What a Binder Needs at the Strand and Loops of a DUF2958 Protein

The surface covered here is an exposed strand rich in positive charge, flanked by loops that offer greasy patches, an acidic residue and open backbone groups. It belongs to a DUF2958 domain-containing protein from Bacteria, and the binder is a single small protein of 86 residues. Structures and outcomes alike are computed, not measured: each effect is read from predicted structures, judged where the two proteins meet.

Target sequence: MMARYKERGYKMNLMTQELLAKFSKVGRQGNNPDPLVIAKFFNPCGRQTWLATEYDPQERMFFGYVSLFNTEHENEFGYFSLEDLLVLRIKPFGLAIERDLYFDPAPLSVVKKRETIY

Starting binder sequence: MPEKEKVVELPNGVKVLFMVTKGKNVYLAVAVGDDVFIWSLPAKSEKKIKKMEKYFEKLVKLLDKLKDEEDIEKVIEKIFKEIEEE

Folding the sequences together gives this model.
């Protein structure tokens, strides 16, 4: 039997018009070994972190640095969809993935130090 | 990992959560059977965080003695409405 979530109060939006504009302005960063991280998404109950550097609004797909267990050999660049983040529910209370509302964009190397991400 | 987390499991099986995340979001949640009631807000100030923590304590106290799921849900809705009216 699936849990039913009855949510009230603030509704977290992982994508906003402001954020969309930031991704559009920066564009692709494939030739930059230290790309600008524009947004941080994270599991509020754990260590999983998604550092987004690009977003394709047609495919609703991010590109960025993904840290699931925060180990150097497993942390890596990858693609992740907006839908993948939106459907995640973290047991036992079913909390959702958060966007860091106070995130300051910075090059990946800076963000790694700031967030203790390898 | 959250900055602060309190979880209480009551004898009637109800679970109550208070959590402050590193993103400065505050969660107050109650799990009742297959239902989870979740209240959240961004809270930059310690004053707001302490206020939400007091609502957590109130929920735990009020729910501790209830057995009927409809009464439990009424208490949850009452408290969440009080939070909204502030």
């Amino acid at each position: 039997m699936m849990a039913r979530y009855k949510e009230r109060g603030y509704k977290m939006n992982l994508m906003t018009q402001e954020l969309l504009a930031k991704f559009s302005k920066v564009g692709r960063q494939g030739n930059n070994p230290d790309p600008l991280v524009i947004a941080k998404f994270f599991n509020p109950c754990g260590r999983q972190t998604w550092l987004a550097t690009e977003y394709d609004p047609q495919e609703r797909m991010f590109f960025g640095y993904v840290s699931l267990f925060n180990t150097e050999h497993e942390n890596e660049f990858g693609y992740f969809s907006l839908e993948d983040l939106l459907v995640l529910r973290i047991k036992p209370f079913g909390l959702a993935i958060e966007r860091d509302l106070y995130f300051d964009p910075a090059p990946l190397s800076v963000v790694k130090k700031r967030e203790t991400i390898y | 990992m959250p900055e602060k987390e309190k979880v209480v499991e009551l004898p009637n099986g109800v679970k109550v959560l208070f959590m402050v995340t590193k993103g400065k979001n505050v969660y107050l949640a109650v799990a009742v059977g297959d239902d989870v009631f979740i209240w959240s807000l961004p809270a930059k100030s310690e004053k707001k965080i302490k206020k939400m923590e007091k609502y957590f304590e109130k929920l735990v106290k009020l729910l501790d003695k209830l057995k009927d799921e409809e009464d439990i849900e009424k208490v949850i809705e009452k408290i969440f409405k009080e939070i909204e009216e502030e």

On the target, the strand runs through Arg4, Tyr5, Lys6, Glu7 and Arg8. The binder's fourth strand lies along it, and its backbone hydrogen-bonds with the backbone of Arg4, Lys6, Arg8 and Tyr10. Beside this, the target's Phe93 meets the binder's Val7, Lys15, Leu17, Ala29, Ala31 and Val36. The target's Glu98 takes hydrogen bonds from the binder's Thr21, Asn25 and Tyr27, while binder residues Glu77 and Glu84, on the second helix, form salt bridges with the target's Arg8. Each trial below changes the working design, meaning the best binder so far.

Trial 1. Residue 35 sits on the binder's fourth strand. Is the substitution aspartate 35 to lysine an upgrade over the working design for binding?

Result: No, it's a predicted downgrade, and the working design stays as it was. Asp35 forms salt bridges with the target's Arg4 and Lys6. Lys35 still rests against Arg4, but the salt bridges are gone. The likely reason is charge: a positive side chain now faces two positive ones.

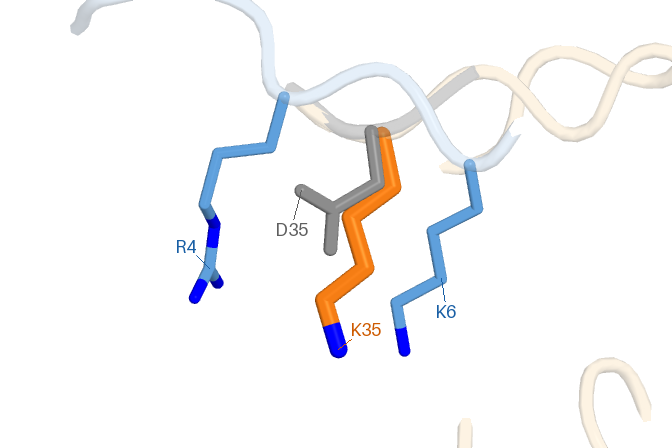
Close-up of aspartate 35 to lysine with the target's Arg4 and Lys6; the old side chain is gray, the new one orange and the target's residues blue. Throughout, dashed lines are the polar contacts of just the one model drawn; some don't hold up in repeat predictions, and the text doesn't count them.

Trial 2. Two substitutions on the binder's third strand come together: lysine 24 to arginine and tyrosine 27 to isoleucine. Can you please tell me, is this variant better, worse, or the same as the working design for binding the target?

Result: About the same, by prediction, so neither is kept. Arg24 touches the target's Tyr102 just as Lys24 does. Tyr27 contacts the target's Leu95 and Glu98 and hydrogen-bonds to Glu98; Ile27 keeps only Leu95. Small contacts shift elsewhere in both directions, which may offset that loss.

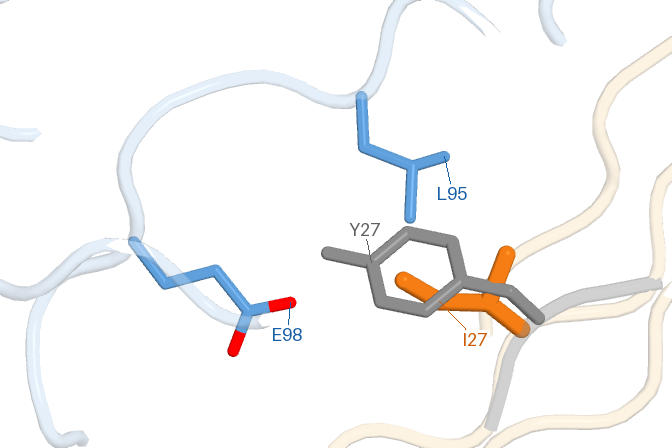
Close-up of tyrosine 27 to isoleucine with the target's Leu95 and Glu98.

Trial 3. Residue 29, also on the third strand, is a small side chain against the target's Phe93. Does the substitution alanine 29 to leucine improve binding, or is it a liability?

Result: It's a liability, and a large one in the prediction; alanine stays. Leu29 keeps Phe93 and adds the target's Leu95. Yet three binder neighbors lose contacts: Pro2 with Cys45, Val7 with Phe93, and Met19 with Leu95. The bigger side chain probably crowds a closely fitted area.

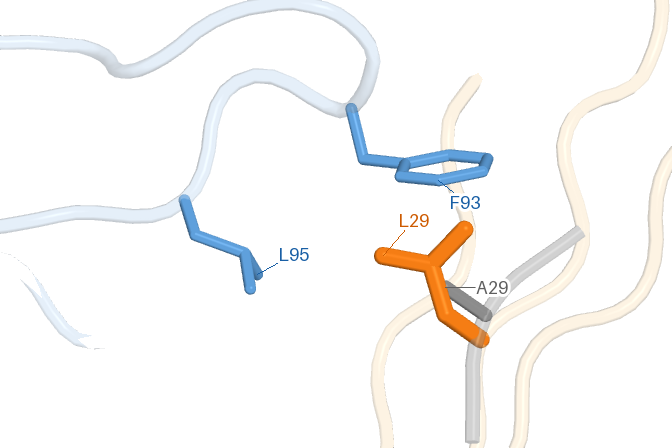
Close-up of alanine 29 to leucine with the target's Phe93 and Leu95.

Trial 4. Two neighboring substitutions fall in the loop between the binder's second and third strands: lysine 22 to arginine and glycine 23 to asparagine. Are they, together, an upgrade over the working design for binding?

Result: Yes, they're a predicted upgrade, and both are carried forward. Lys22 has no steady contact with the target, and Gly23 only grazes it. Arg22 lies against the target's Phe42 and its side chain hydrogen-bonds to the backbone of Asn43 and Gly46, though it sits near the like-charged Lys40. Asn23 touches Phe42 and Leu101, and its side chain hydrogen-bonds to Glu98 and to the backbone of Arg99 and Leu101. The new polar contacts plausibly outweigh the loss of Tyr102 by the binder's Lys24 and Lys44, but the pair can't say which substitution matters more.

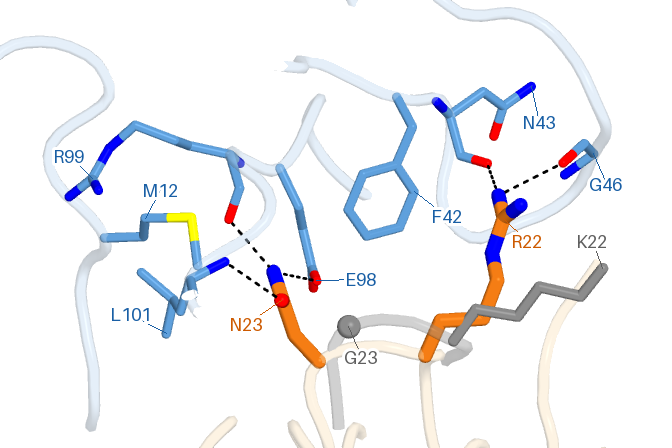
Close-up of lysine 22 to arginine and glycine 23 to asparagine with target residues including Phe42, Asn43, Glu98 and Leu101.

Trial 5. Residue 39 is on the binder's fourth strand, facing the target's Arg8 and Gly9. Is the tryptophan 39 to leucine variant better, worse, or the same as the working design?

Result: Better, the prediction says, and leucine 39 joins the working design. Trp39 lies against both Arg8 and Gly9, while Leu39 keeps only Arg8. The contacts therefore don't explain the gain; a large aromatic side chain may simply fit poorly here.

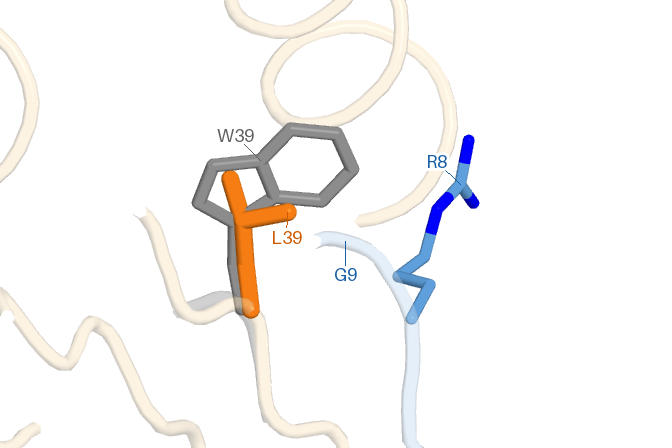
Close-up of tryptophan 39 to leucine with the target's Arg8 and Gly9.

Trial 6. Residue 16, on the second strand, lies at the margin of the interface. Does the substitution valine 16 to leucine improve binding, or is it a liability?

Result: Neither; it's predicted to be neutral, and valine stays. Both side chains make only glancing contact with the target's Phe93. One greasy side chain replaces another where little is at stake.

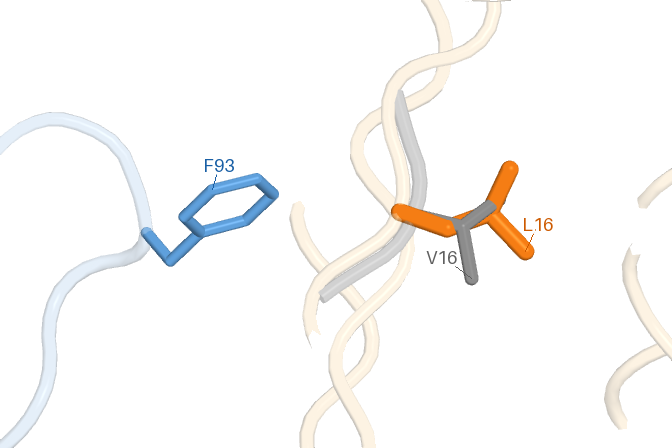
Close-up of valine 16 to leucine with the target's Phe93.

Trial 7. Residue 23 is now the loop asparagine that reaches the target's Phe42, Glu98, Arg99 and Leu101. Is the substitution asparagine 23 to valine an upgrade over the working design for binding?

Result: No, it's a downgrade, and the predicted drop is large; asparagine remains. Val23 still touches Phe42 and newly meets the target's Asp100 and Tyr102, but it loses Leu101 and every side-chain hydrogen bond. Valine's side chain cannot form such bonds, which probably explains the fall.

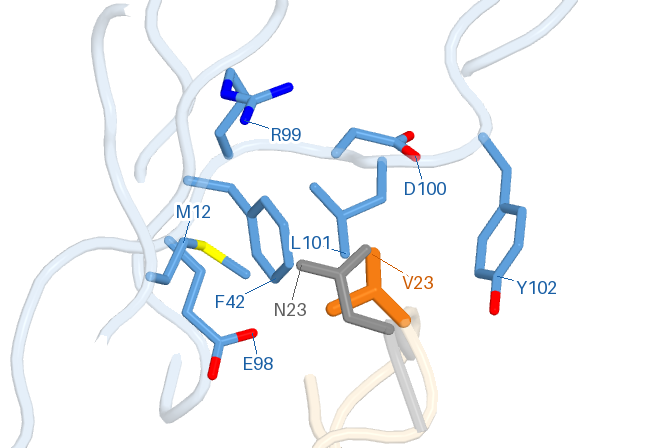
Close-up of asparagine 23 to valine with target residues including Phe42, Glu98, Arg99 and Leu101.

Trial 8. Two substitutions on different strands are combined: asparagine 25 to valine, and aspartate 35 to glutamate. Is this variant better, worse, or the same as the working design for binding the target?

Result: About the same in the prediction, so neither is adopted. Val25 keeps the target's Tyr10 but gives up the contact and hydrogen bond Asn25 makes with Glu98. Glu35 keeps the salt bridge to Lys6 and loses the one to Arg4. Glutamate at least preserves the negative charge, but the pair hides any separate effects.

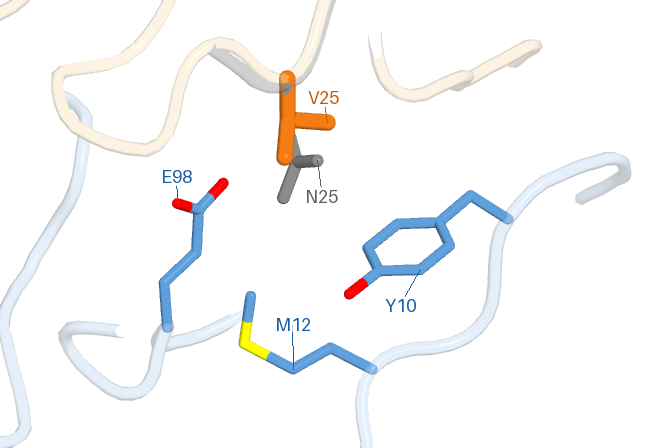
Close-up of asparagine 25 to valine with the target's Tyr10, Met12 and Glu98.

Trial 9. Two more changes on the fourth strand are made at once: isoleucine 38 to alanine and leucine 41 to phenylalanine. Do they improve binding, or are they a liability?

Result: They're a liability, with a large predicted loss, and the working design is unchanged. Ile38 lies against the target's Tyr5 and Glu7; Ala38 loses both, though its backbone still bonds with Lys6 and Arg8. Residue 41 merely grazes Tyr10 before and after. Alanine's small size is the likelier problem, but the pairing leaves that unproven.

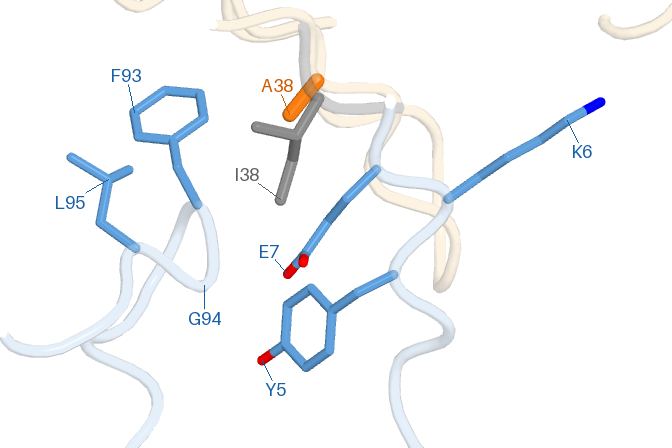
Close-up of isoleucine 38 to alanine with target residues including Tyr5, Glu7 and Leu95.

Trial 10. Residue 42, at the end of the fourth strand, touches the target's Tyr10. Is the substitution proline 42 to leucine an upgrade over the working design for binding?

Result: Yes, it's an upgrade by prediction, and leucine 42 is carried forward. Pro42 meets only Tyr10, while Leu42 keeps it and adds the target's Leu101. A longer, greasy side chain probably covers this patch better.

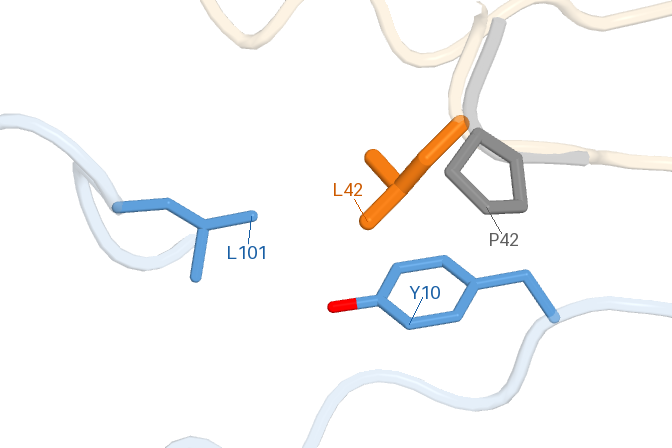
Close-up of proline 42 to leucine with the target's Tyr10 and Leu101.

Trial 11. Alanine 31 to methionine, on the third strand, is paired with phenylalanine 37 to glutamine, on the fourth. Is this variant better, worse, or the same as the working design?

Result: The same, or near enough, in the prediction; neither substitution is kept. Met31 holds the target's Phe93 and adds Pro92. Gln37 only grazes Lys6, which Phe37 covers, and the binder's Asp35 loses its salt bridge to Lys6. Gains and losses may cancel.

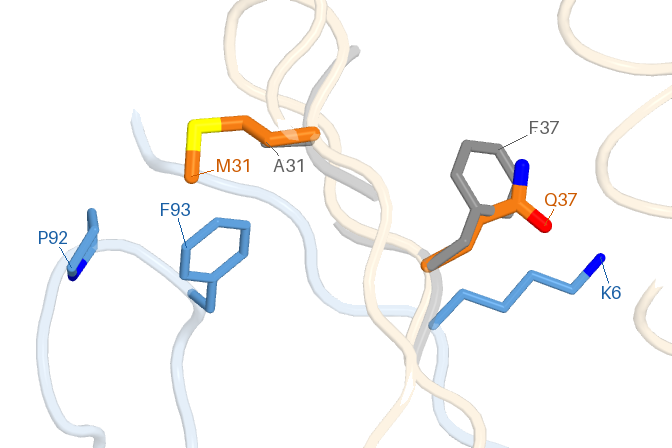
Close-up of alanine 31 to methionine and phenylalanine 37 to glutamine with the target's Lys6, Pro92 and Phe93.

Trial 12. Methionine 1 to glycine, at the binder's start, is combined with leucine 42 to phenylalanine. Do these substitutions improve binding, or are they a liability?

Result: They're a liability, predicted to bind less well, and the working design stands. Gly1 keeps its backbone hydrogen bond with the target's Gly46 but loses the side-chain contact there. Phe42 touches Tyr10 and Leu101, just as Leu42 does. These contacts don't show which change does the harm.

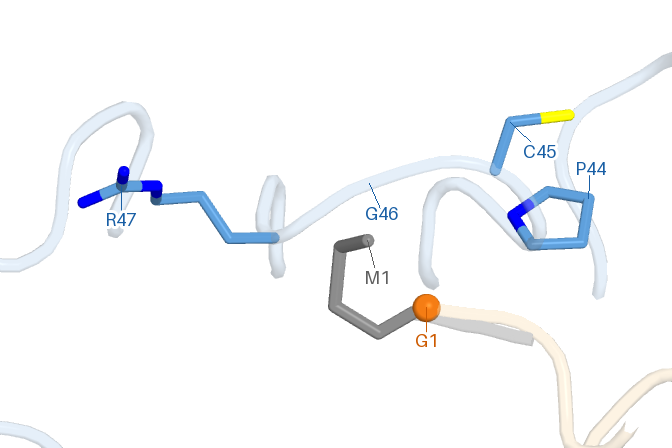
Close-up of methionine 1 to glycine with target residues including Cys45 and Gly46.

Trial 13. Residue 84, on the second helix, forms a salt bridge with the target's Arg8. Is the substitution glutamate 84 to aspartate an upgrade over the working design for binding?

Result: No, it's a predicted sideways move, and glutamate stays. Asp84 makes the same salt bridge. The negative charge is kept, which probably matters more here than one carbon of length.

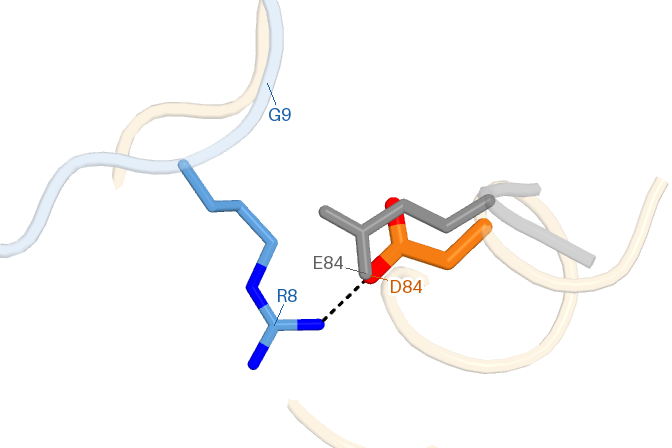
Close-up of glutamate 84 to aspartate with the target's Arg8 and Gly9.

Trial 14. Now the first residue changes by itself: methionine 1 to glycine. Is this variant better, worse, or the same as the working design for binding the target?

Result: About the same, as predicted, so methionine remains. The backbone hydrogen bond with the target's Gly46 survives; the side-chain contact does not, and the binder's Arg22 loses its bond to the backbone of Asn43. Since glycine 1 alone costs little, the loss in trial 12 more likely comes from phenylalanine 42 or from the combination.

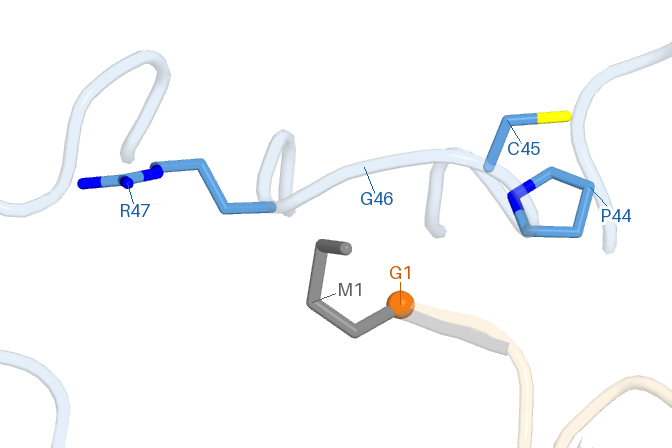
Close-up of methionine 1 to glycine, made alone, with target residues including Cys45 and Gly46.

Trial 15. Residue 42 is now a leucine touching the target's Tyr10 and Leu101. Does the substitution leucine 42 to isoleucine improve binding, or is it a liability?

Result: Neither; the prediction is neutral, and leucine stays. Ile42 keeps Tyr10 but loses Leu101. The two side chains are alike in size and greasiness, which may be why so little changes.

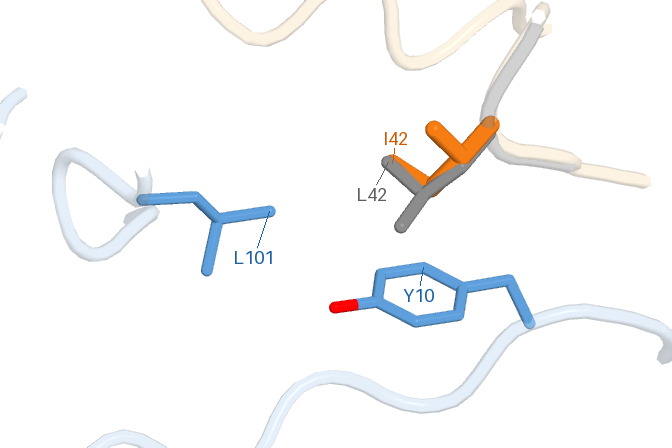
Close-up of leucine 42 to isoleucine with the target's Tyr10 and Leu101.

Trial 16. Residue 37, on the fourth strand, lies over the target's Lys6. Is the substitution phenylalanine 37 to tyrosine an upgrade over the working design for binding?

Result: No, it's a sideways move in the prediction, and phenylalanine stays. Both aromatic side chains rest against Lys6, and tyrosine's added hydroxyl finds no new steady partner.

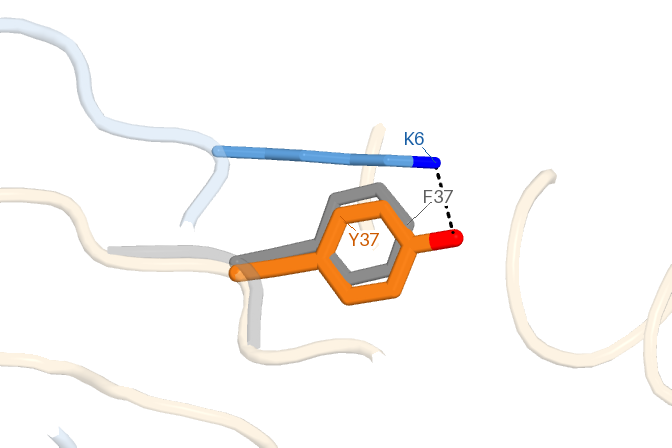
Close-up of phenylalanine 37 to tyrosine with the target's Lys6.

Trial 17. Residue 22 is the loop arginine beside the target's Lys40 and Phe42. Is the arginine 22 to glutamine variant better, worse, or the same as the working design?

Result: The same, roughly, by prediction; arginine is retained. Gln22 keeps Phe42 and hydrogen-bonds to Lys40, but loses the bond to the backbone of Asn43. Relief from the like charge of Lys40 may balance that loss.

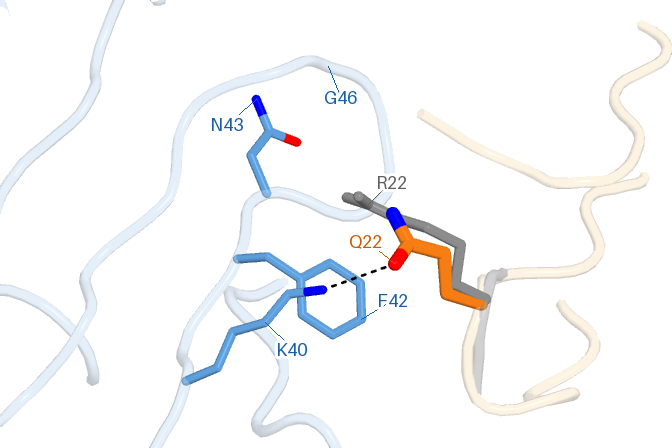
Close-up of arginine 22 to glutamine with the target's Lys40, Phe42, Asn43 and Gly46.

Trial 18. Two substitutions are made together: methionine 1 to histidine, and threonine 21 to arginine on the second strand. Do they improve binding, or are they a liability?

Result: They're a liability, and the predicted loss is large, so the working design is untouched. His1 loses all steady contact, including the backbone bond with the target's Gly46. Thr21 touches Pro44 and hydrogen-bonds to Glu98; Arg21 gives up Glu98 for Phe42 and the backbone of Pro44. The binder's Pro2, Leu17 and Met19 also lose contacts with Cys45 or Leu95. The longer arginine may disturb its surroundings, but the blame can't be divided.

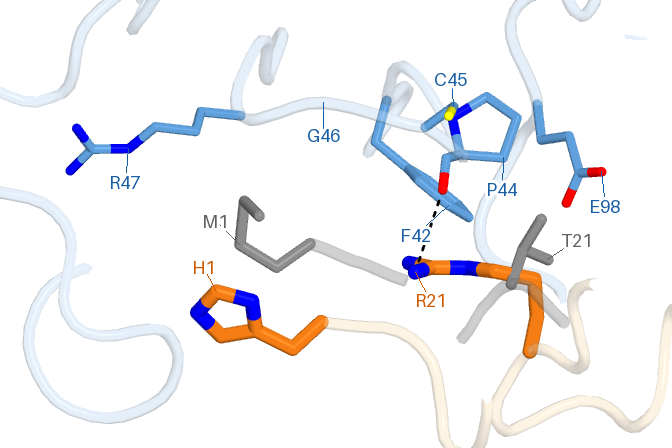
Close-up of methionine 1 to histidine and threonine 21 to arginine with target residues including Pro44, Gly46 and Glu98.

Trial 19. Residue 38 is the fourth-strand isoleucine against the target's Tyr5 and Glu7. Is the substitution isoleucine 38 to methionine an upgrade over the working design for binding?

Result: No, it's a sideways move, the prediction says, and isoleucine stays. Met38 gives up Tyr5 and Glu7 but gains Leu95, and its backbone bonds with Lys6 and Arg8 persist. Keeping a sizable greasy side chain is probably what counts.

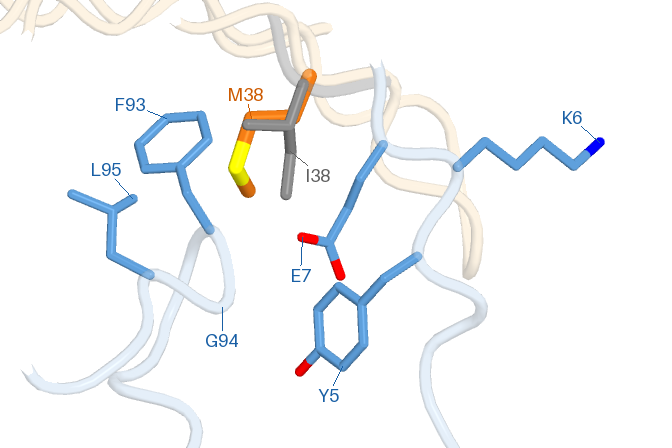
Close-up of isoleucine 38 to methionine with target residues including Tyr5, Glu7 and Leu95.

The best design overall is therefore the one standing after trial 10. It carries arginine 22, asparagine 23, leucine 39 and leucine 42, and is predicted to bind far better than the starting design.

Final binder sequence: MPEKEKVVELPNGVKVLFMVTRNKNVYLAVAVGDDVFILSLLAKSEKKIKKMEKYFEKLVKLLDKLKDEEDIEKVIEKIFKEIEEE

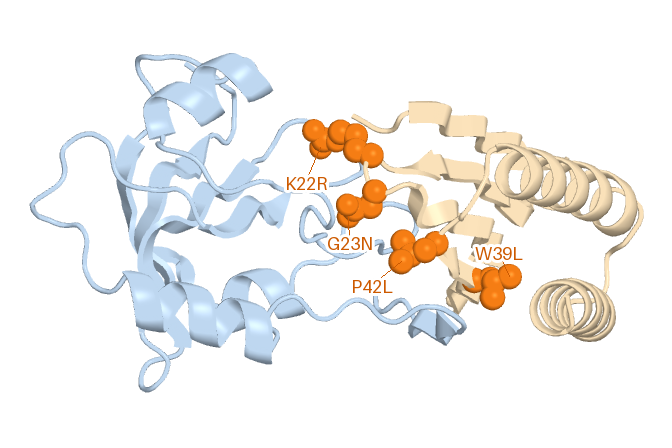
The whole final complex, with the target pale blue, the binder pale orange and the side chains that differ from the start shown as orange spheres.

What does this target want from a binder? The predictions favor a strand laid along Arg4 to Tyr10, with a negative side chain at position 35 to answer Arg4 and Lys6; lysine there is the wrong charge. Position 38 favors a sizable greasy side chain, isoleucine or methionine, and alanine looks risky, though it was tried only in a pair. Position 39 prefers leucine to tryptophan. Position 42 suits leucine or isoleucine better than proline, with phenylalanine doubtful. In the loop, position 23 wants asparagine, whose side chain can bond to Glu98 and nearby backbone; valine there is costly. Position 22 accepts arginine or glutamine. Against Phe93, position 29 should stay small. Threonine 21 is best left alone, since arginine there came with a large loss, albeit alongside histidine 1. Position 84 needs a negative charge for Arg8, and aspartate serves as well as glutamate. Positions 16 and 37 tolerate similar side chains, so they offer little to gain.